User: What surface does this 73-residue minibinder cover on PraB, the protein activator of alkane oxidation from Rhodanobacteraceae?

Target: MNAIKSLLLGSLVMAGTLGAPAAFATQWSVGGSTTGTSIIGPGPTSVSFLGIAYPCTSTFTVESVSGVAKVTAASFTGSSVCNAIHANNLPWAISAPTAVSGSTPTWTATVSGVSVVAAGIFTCSGTATIKVVGDDSVPTSTHVNLSGSLGVCTVNSGDLTTSPIVKGI

Starting binder: SKELEKKYKEMQKFKKKFVKILDKVDANKGKGTKEEKEADEEREKERKKFFKQFPNFEEEALRYKAEQKALNQ

Predicted complex (target, then binder):
Amino acid sequence: MNAIKSLLLGSLVMAGTLGAPAAFATQWSVGGSTTGTSIIGPGPTSVSFLGIAYPCTSTFTVESVSGVAKVTAASFTGSSVCNAIHANNLPWAISAPTAVSGSTPTWTATVSGVSVVAAGIFTCSGTATIKVVGDDSVPTSTHVNLSGSLGVCTVNSGDLTTSPIVKGI
Amino acid sequence: SKELEKKYKEMQKFKKKFVKILDKVDANKGKGTKEEKEADEEREKERKKFFKQFPNFEEEALRYKAEQKALNQ
């Protein structure tokens, strides 16, 4: 049984030797380790609900354990609307990274179970998309771009710097 | 639909009024004053009024959003 499985796996690896192992990022690395914590932001975000966009300054904590990442904290400032936003249903699961081909190291993922409540009234919930992008001018740096249709809300961000670096491996 | 669009605009008007209430709540937060209590009570009163007026708010807002997307295709 194990010998047959090993042969099949060996054949798949041989078939993909042209770059397949390097092309399949399946784990997150934070600060050079599959276990660690990164702070994302503070940085510009926009939360839109009922047709009106509210610029906020947002900060997120991402924890990885053995390459599996989640958002464990979120805070929002920048106006009375932003100050009244509270994250619920933490932690939010981050999917495994998907590498995007191109000259700049880039990974995409989804963040599921997202829930934020504005002023105890308006719940934005659902799945958001993130893009993690390497910085060619500072090769030890990455940023995150967030977007999503979260129920009645739409969220977007500018470049949210990671501290430390976050990447797929 | 014109009926859904009118209702969505009414929700937006409520939201603008509510932001002013949030400004008052934020200005008085953590002071333990009468003004803090009054702001919190006003926020809660307006929240309850919103859900009485729009008991299906999320469904209707989502439906309006979907209709606008379809019209722009």

Model: The site is a largely hydrophobic patch of strands and loops, with a short helical stretch. The structures and binding effects are all computed, and none has been tested experimentally.

User: What does K15F + F51R do to the binder's predicted affinity?

Model: Raises it greatly. The starting binder has no reliably modelled placement. Now F15, in helix 1, nestles against the target's F49, Y54 and F122, while R51, in helix 2, hydrogen-bonds to the backbone of target G120. An aromatic cluster plausibly suits phenylalanine better than charged lysine, though either mutation could contribute. This design becomes the reference.

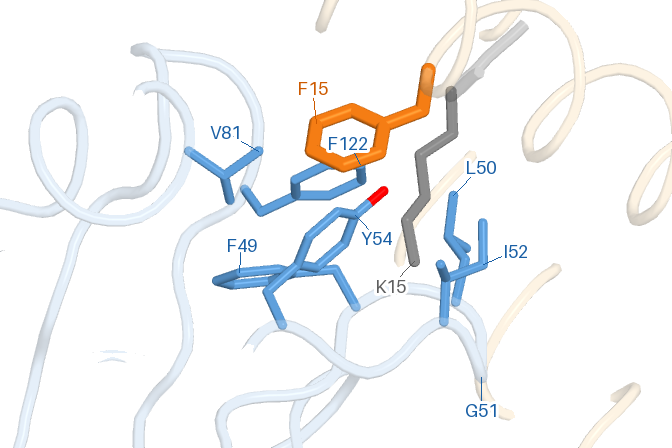
K15F near target F49, Y54 and F122, with the old side chain gray, the new one orange and target residues blue. These views use one predicted model apiece and draw its polar contacts as dashes; the text counts only contacts that most of the models share.

User: Classify the predicted effect of Q12Y + K16V on binding.

Model: Essentially unchanged. In helix 1, Y12 trades glutamine's hydrogen bond to the target's L50 backbone for side-chain contact with L50, and still meets I52. The shorter V16 only grazes I52. Gains and losses may cancel, and the reference stays.

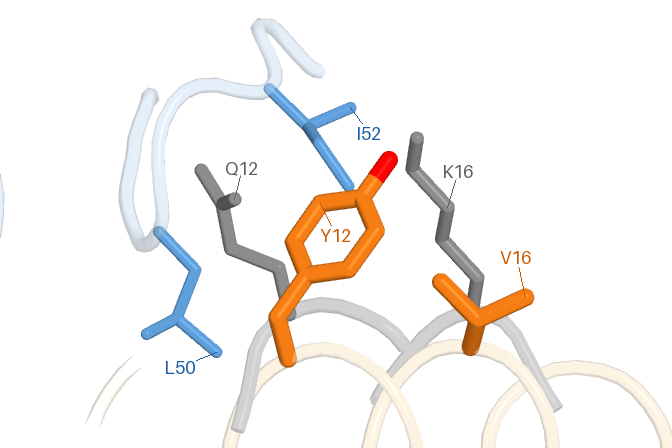
Q12Y and K16V beside target L50 and I52.

User: Which direction does predicted affinity move with K45R + K65R?

Model: Upward. In helix 3, R65 keeps lysine's hydrogen bond to the target's G151 backbone, adds another to T154 and rests against V152. Arginine's broad tip can bridge several acceptors, which probably helps. Position 45 has no lasting target contact either way, though its effect isn't isolated. Both mutations join the reference.

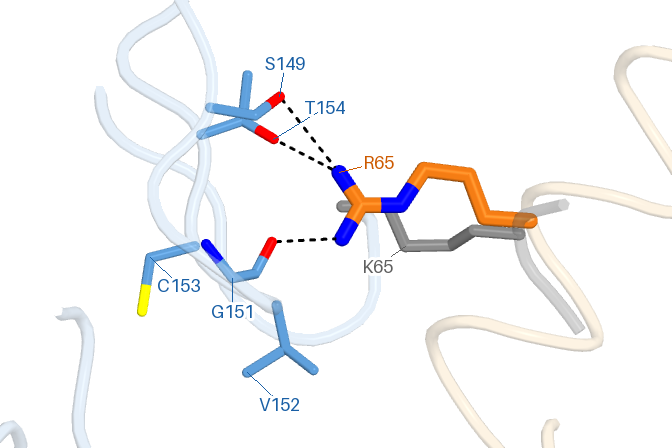
K65R beside target G151, V152 and T154.

User: What does D26G + F50V do to modelled affinity?

Model: Lowers it sharply. The binder's D26 lies against target S80 and hydrogen-bonds to N83; glycine loses both contacts and may loosen helix 1. In helix 2, V50 still reaches target I121, but with less bulk than phenylalanine. Either change could be responsible, and neither is kept.

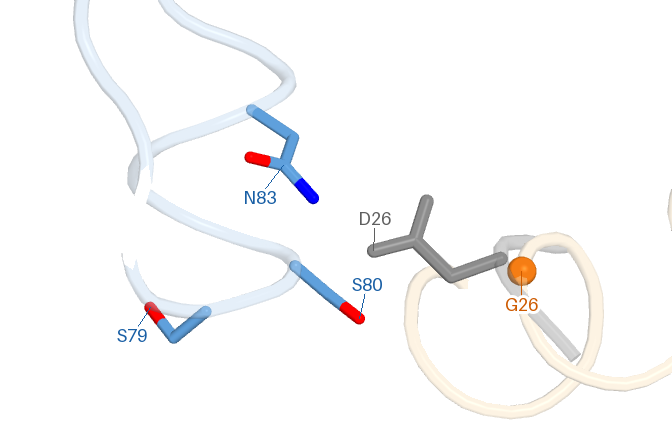
D26G near target S80 and N83.

User: How would you classify the expected effect of F18V + F57M?

Model: Decreased binding. In helix 1, V18 holds on to target I121 but gives up A119. In helix 3, M57 keeps target F122 but loses I121. The two rings probably cover this hydrophobic ridge more fully, and both stay.

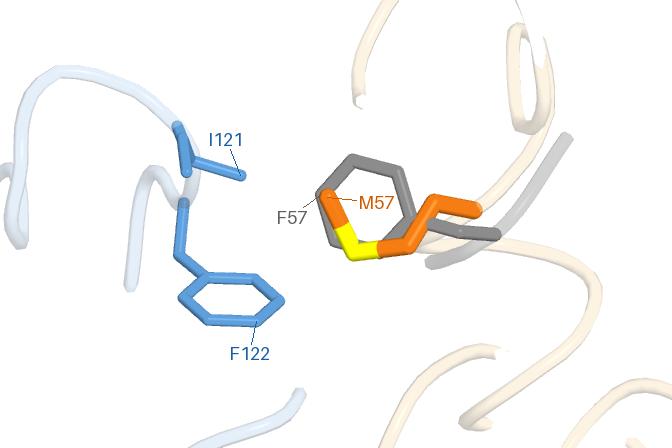
F57M beside target I121 and F122.

User: Which way does computed affinity go with D26V + E58D?

Model: Steeply downward. V26 touches target S80, but its side chain cannot hydrogen-bond to N83. In helix 3, shortening E58 removes a hydrogen bond to the target's T123 backbone and most contact with V152. Losing both polar links may explain the drop. The reference stands.

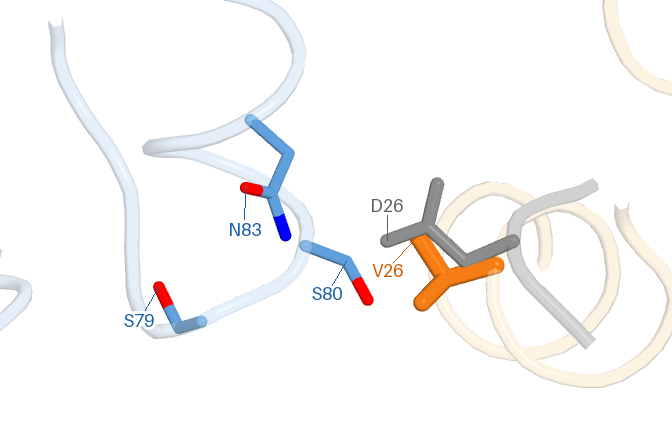
D26V near target S80 and N83.

User: What does F15L + E58A do to predicted affinity?

Model: Nothing meaningful, so neither is adopted. L15 keeps the target's F49, Y54 and F122 and adds L50, suggesting that aromaticity is optional here. A58 also forfeits the bond to target T123, so the previous drop more likely comes from D26V, although L15 could be masking a cost.

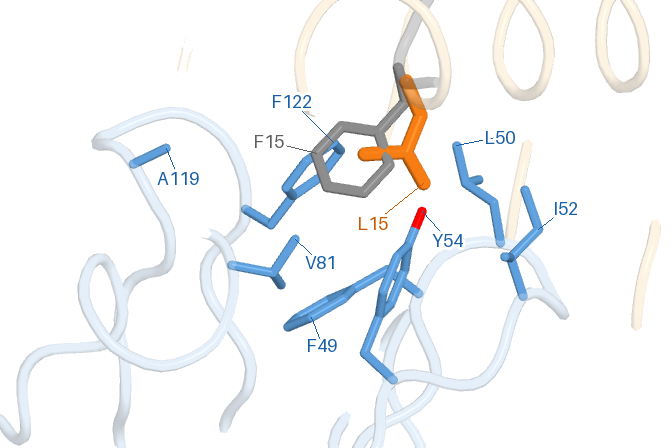
F15L among target F49, L50, Y54 and F122.

User: Classify the modelled effect of D26E + E58L on binding.

Model: Decreased. E26 preserves the hydrogen bond to target N83 but loses contact with S80. L58 leans on target V152 without bonding to T123. Aspartate's shorter reach may matter as well as its charge, though L58 could share the blame. Both are discarded.

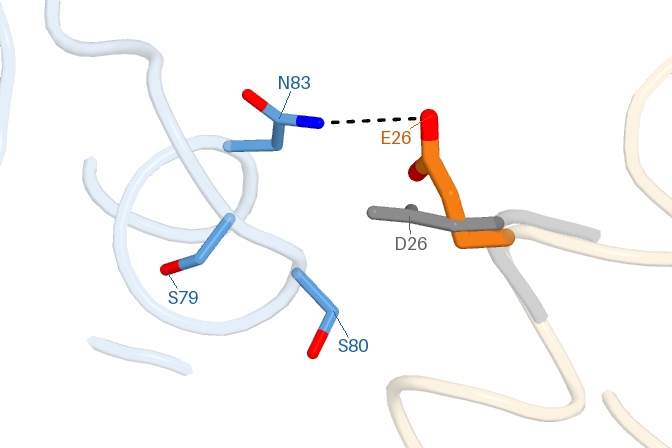
D26E near target S80 and N83.

User: Where does expected affinity move with F18Y + R43A?

Model: Upward. Y18 retains the ring's contacts with target A119 and I121, and its hydroxyl adds a hydrogen bond to the A119 backbone. Position 43, in helix 2, makes no consistent target contact before or after. The new bond is the likelier cause, and the reference takes both mutations.

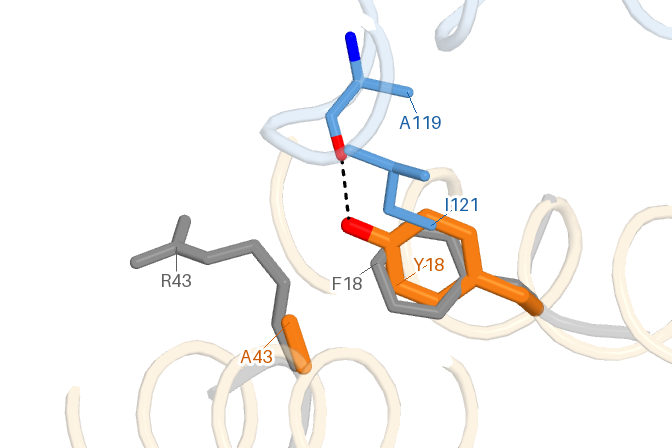
F18Y and R43A, with target A119 and I121.

User: What does E46T + K69A do to computed affinity?

Model: It holds steady, as does the reference. These positions, in helices 2 and 3, have no persistent contact with PraB in either form, which probably explains their tolerance.

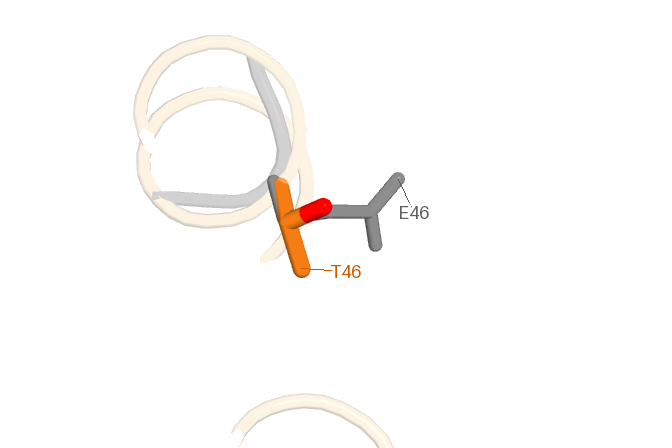
E46T, with no target residue close enough to be drawn.

User: Classify the predicted effect of K16R + K48Q.

Model: About unchanged, so neither carries forward. R16 lies against target I52 as lysine does, and that nonpolar side chain offers arginine no hydrogen-bond partner. Position 48, in helix 2, remains outside the interface.

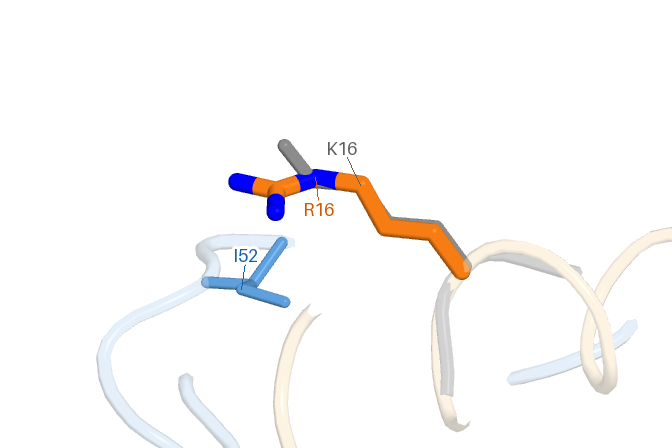
K16R beside target I52.

User: Which direction does modelled affinity move with K16R + E60D?

Model: It stays put. R16 again meets target I52, and neither acid at position 60, in helix 3, engages PraB. The binder's Q12 gains contact with target L50 without evident benefit. The reference remains.

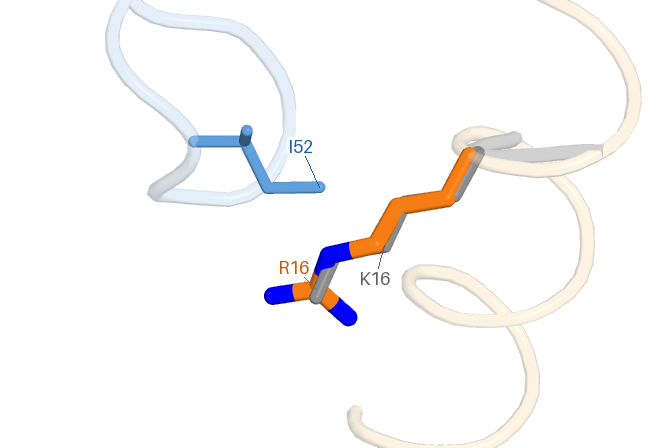
K16R next to target I52.

User: What does F15M + F57L do to expected affinity?

Model: Lowers it greatly. M15 keeps the target's F49 and F122 but loses L50, Y54 and A119, while L57 keeps F122 and loses I121. Both residues remain hydrophobic, so shape probably matters too. Their separate costs are unknown, and both are dropped.

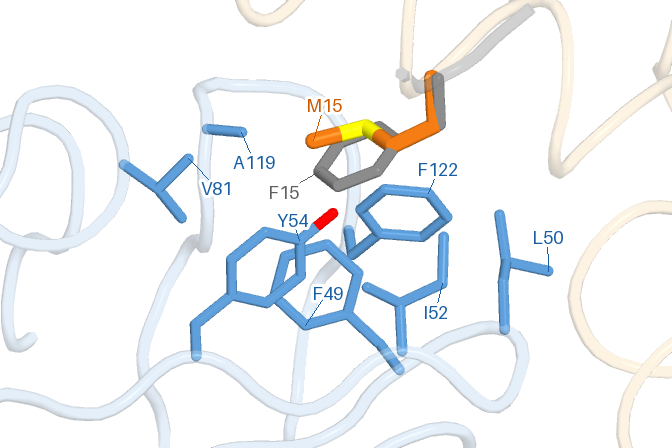
F15M among target F49, L50, Y54 and F122.

User: Classify the computed effect of F50L + L62I on binding.

Model: Strongly decreased. Leucine at binder position 50 hardly reaches target I121. In helix 3, I62 preserves contact with target G151 and V152, but the binder's R65 loses its bond to T154 and F57 loses I121. The smaller residue at 50 or the altered branching at 62 may unsettle neighbouring side chains. Neither is kept.

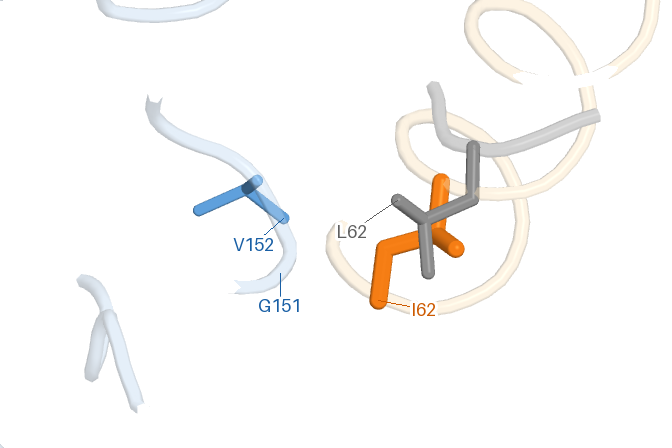
L62I beside target G151 and V152.

User: Which way does predicted affinity move with R51L + K69A?

Model: Nowhere much, and the reference stays. The binder's L51 gives up the hydrogen bond to target G120, and A69 remains out of contact. That bond appears dispensable, which points toward F15 as the source of the first gain, though removing F51 may also help.

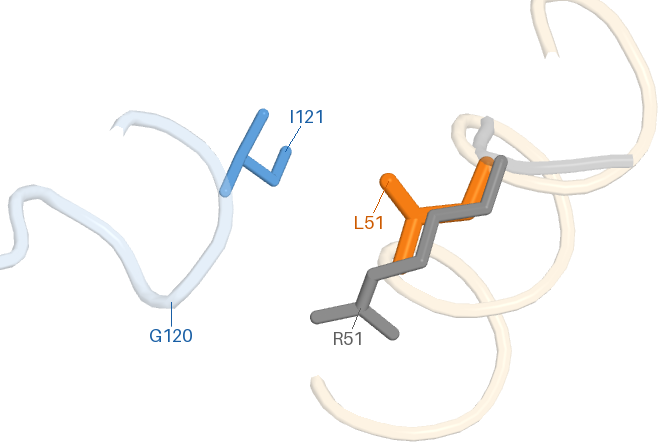
R51L near target G120 and I121.

User: Which design is best overall, and what does this target want?

Model: The best carries K15F + F18Y + R43A + K45R + F51R + K65R. It has a confidently modelled interface and is predicted to bind far better than the start.

Final binder: SKELEKKYKEMQKFFKKYVKILDKVDANKGKGTKEEKEADEEAERERKKFRKQFPNFEEEALRYRAEQKALNQ

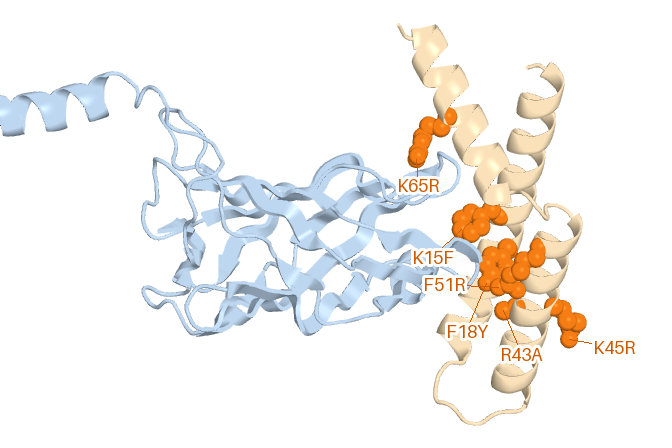
The final complex, with the target pale blue, the binder pale orange and side chains that differ from the start as orange spheres.

The predictions favor a well-filled hydrophobic centre: phenylalanine, or possibly leucine, at binder position 15 against target F49, Y54 and F122, and aromatic rings at 18, 50 and 57 around target I121. At the rim they favor well-placed polar groups: binder Y18 for the A119 backbone, D26 for N83, and R65 for G151 and T154. Binder L62 covers target V152, while Y8 and Q12 bond to the target's L50 backbone.

Positions 16, 46, 48, 51, 60 and 69 appear tolerant of the mutations tried. The predictions argue against replacing D26, shrinking the rings at 18, 50 or 57, or using M15 or I62, although each of these warnings comes from paired mutations.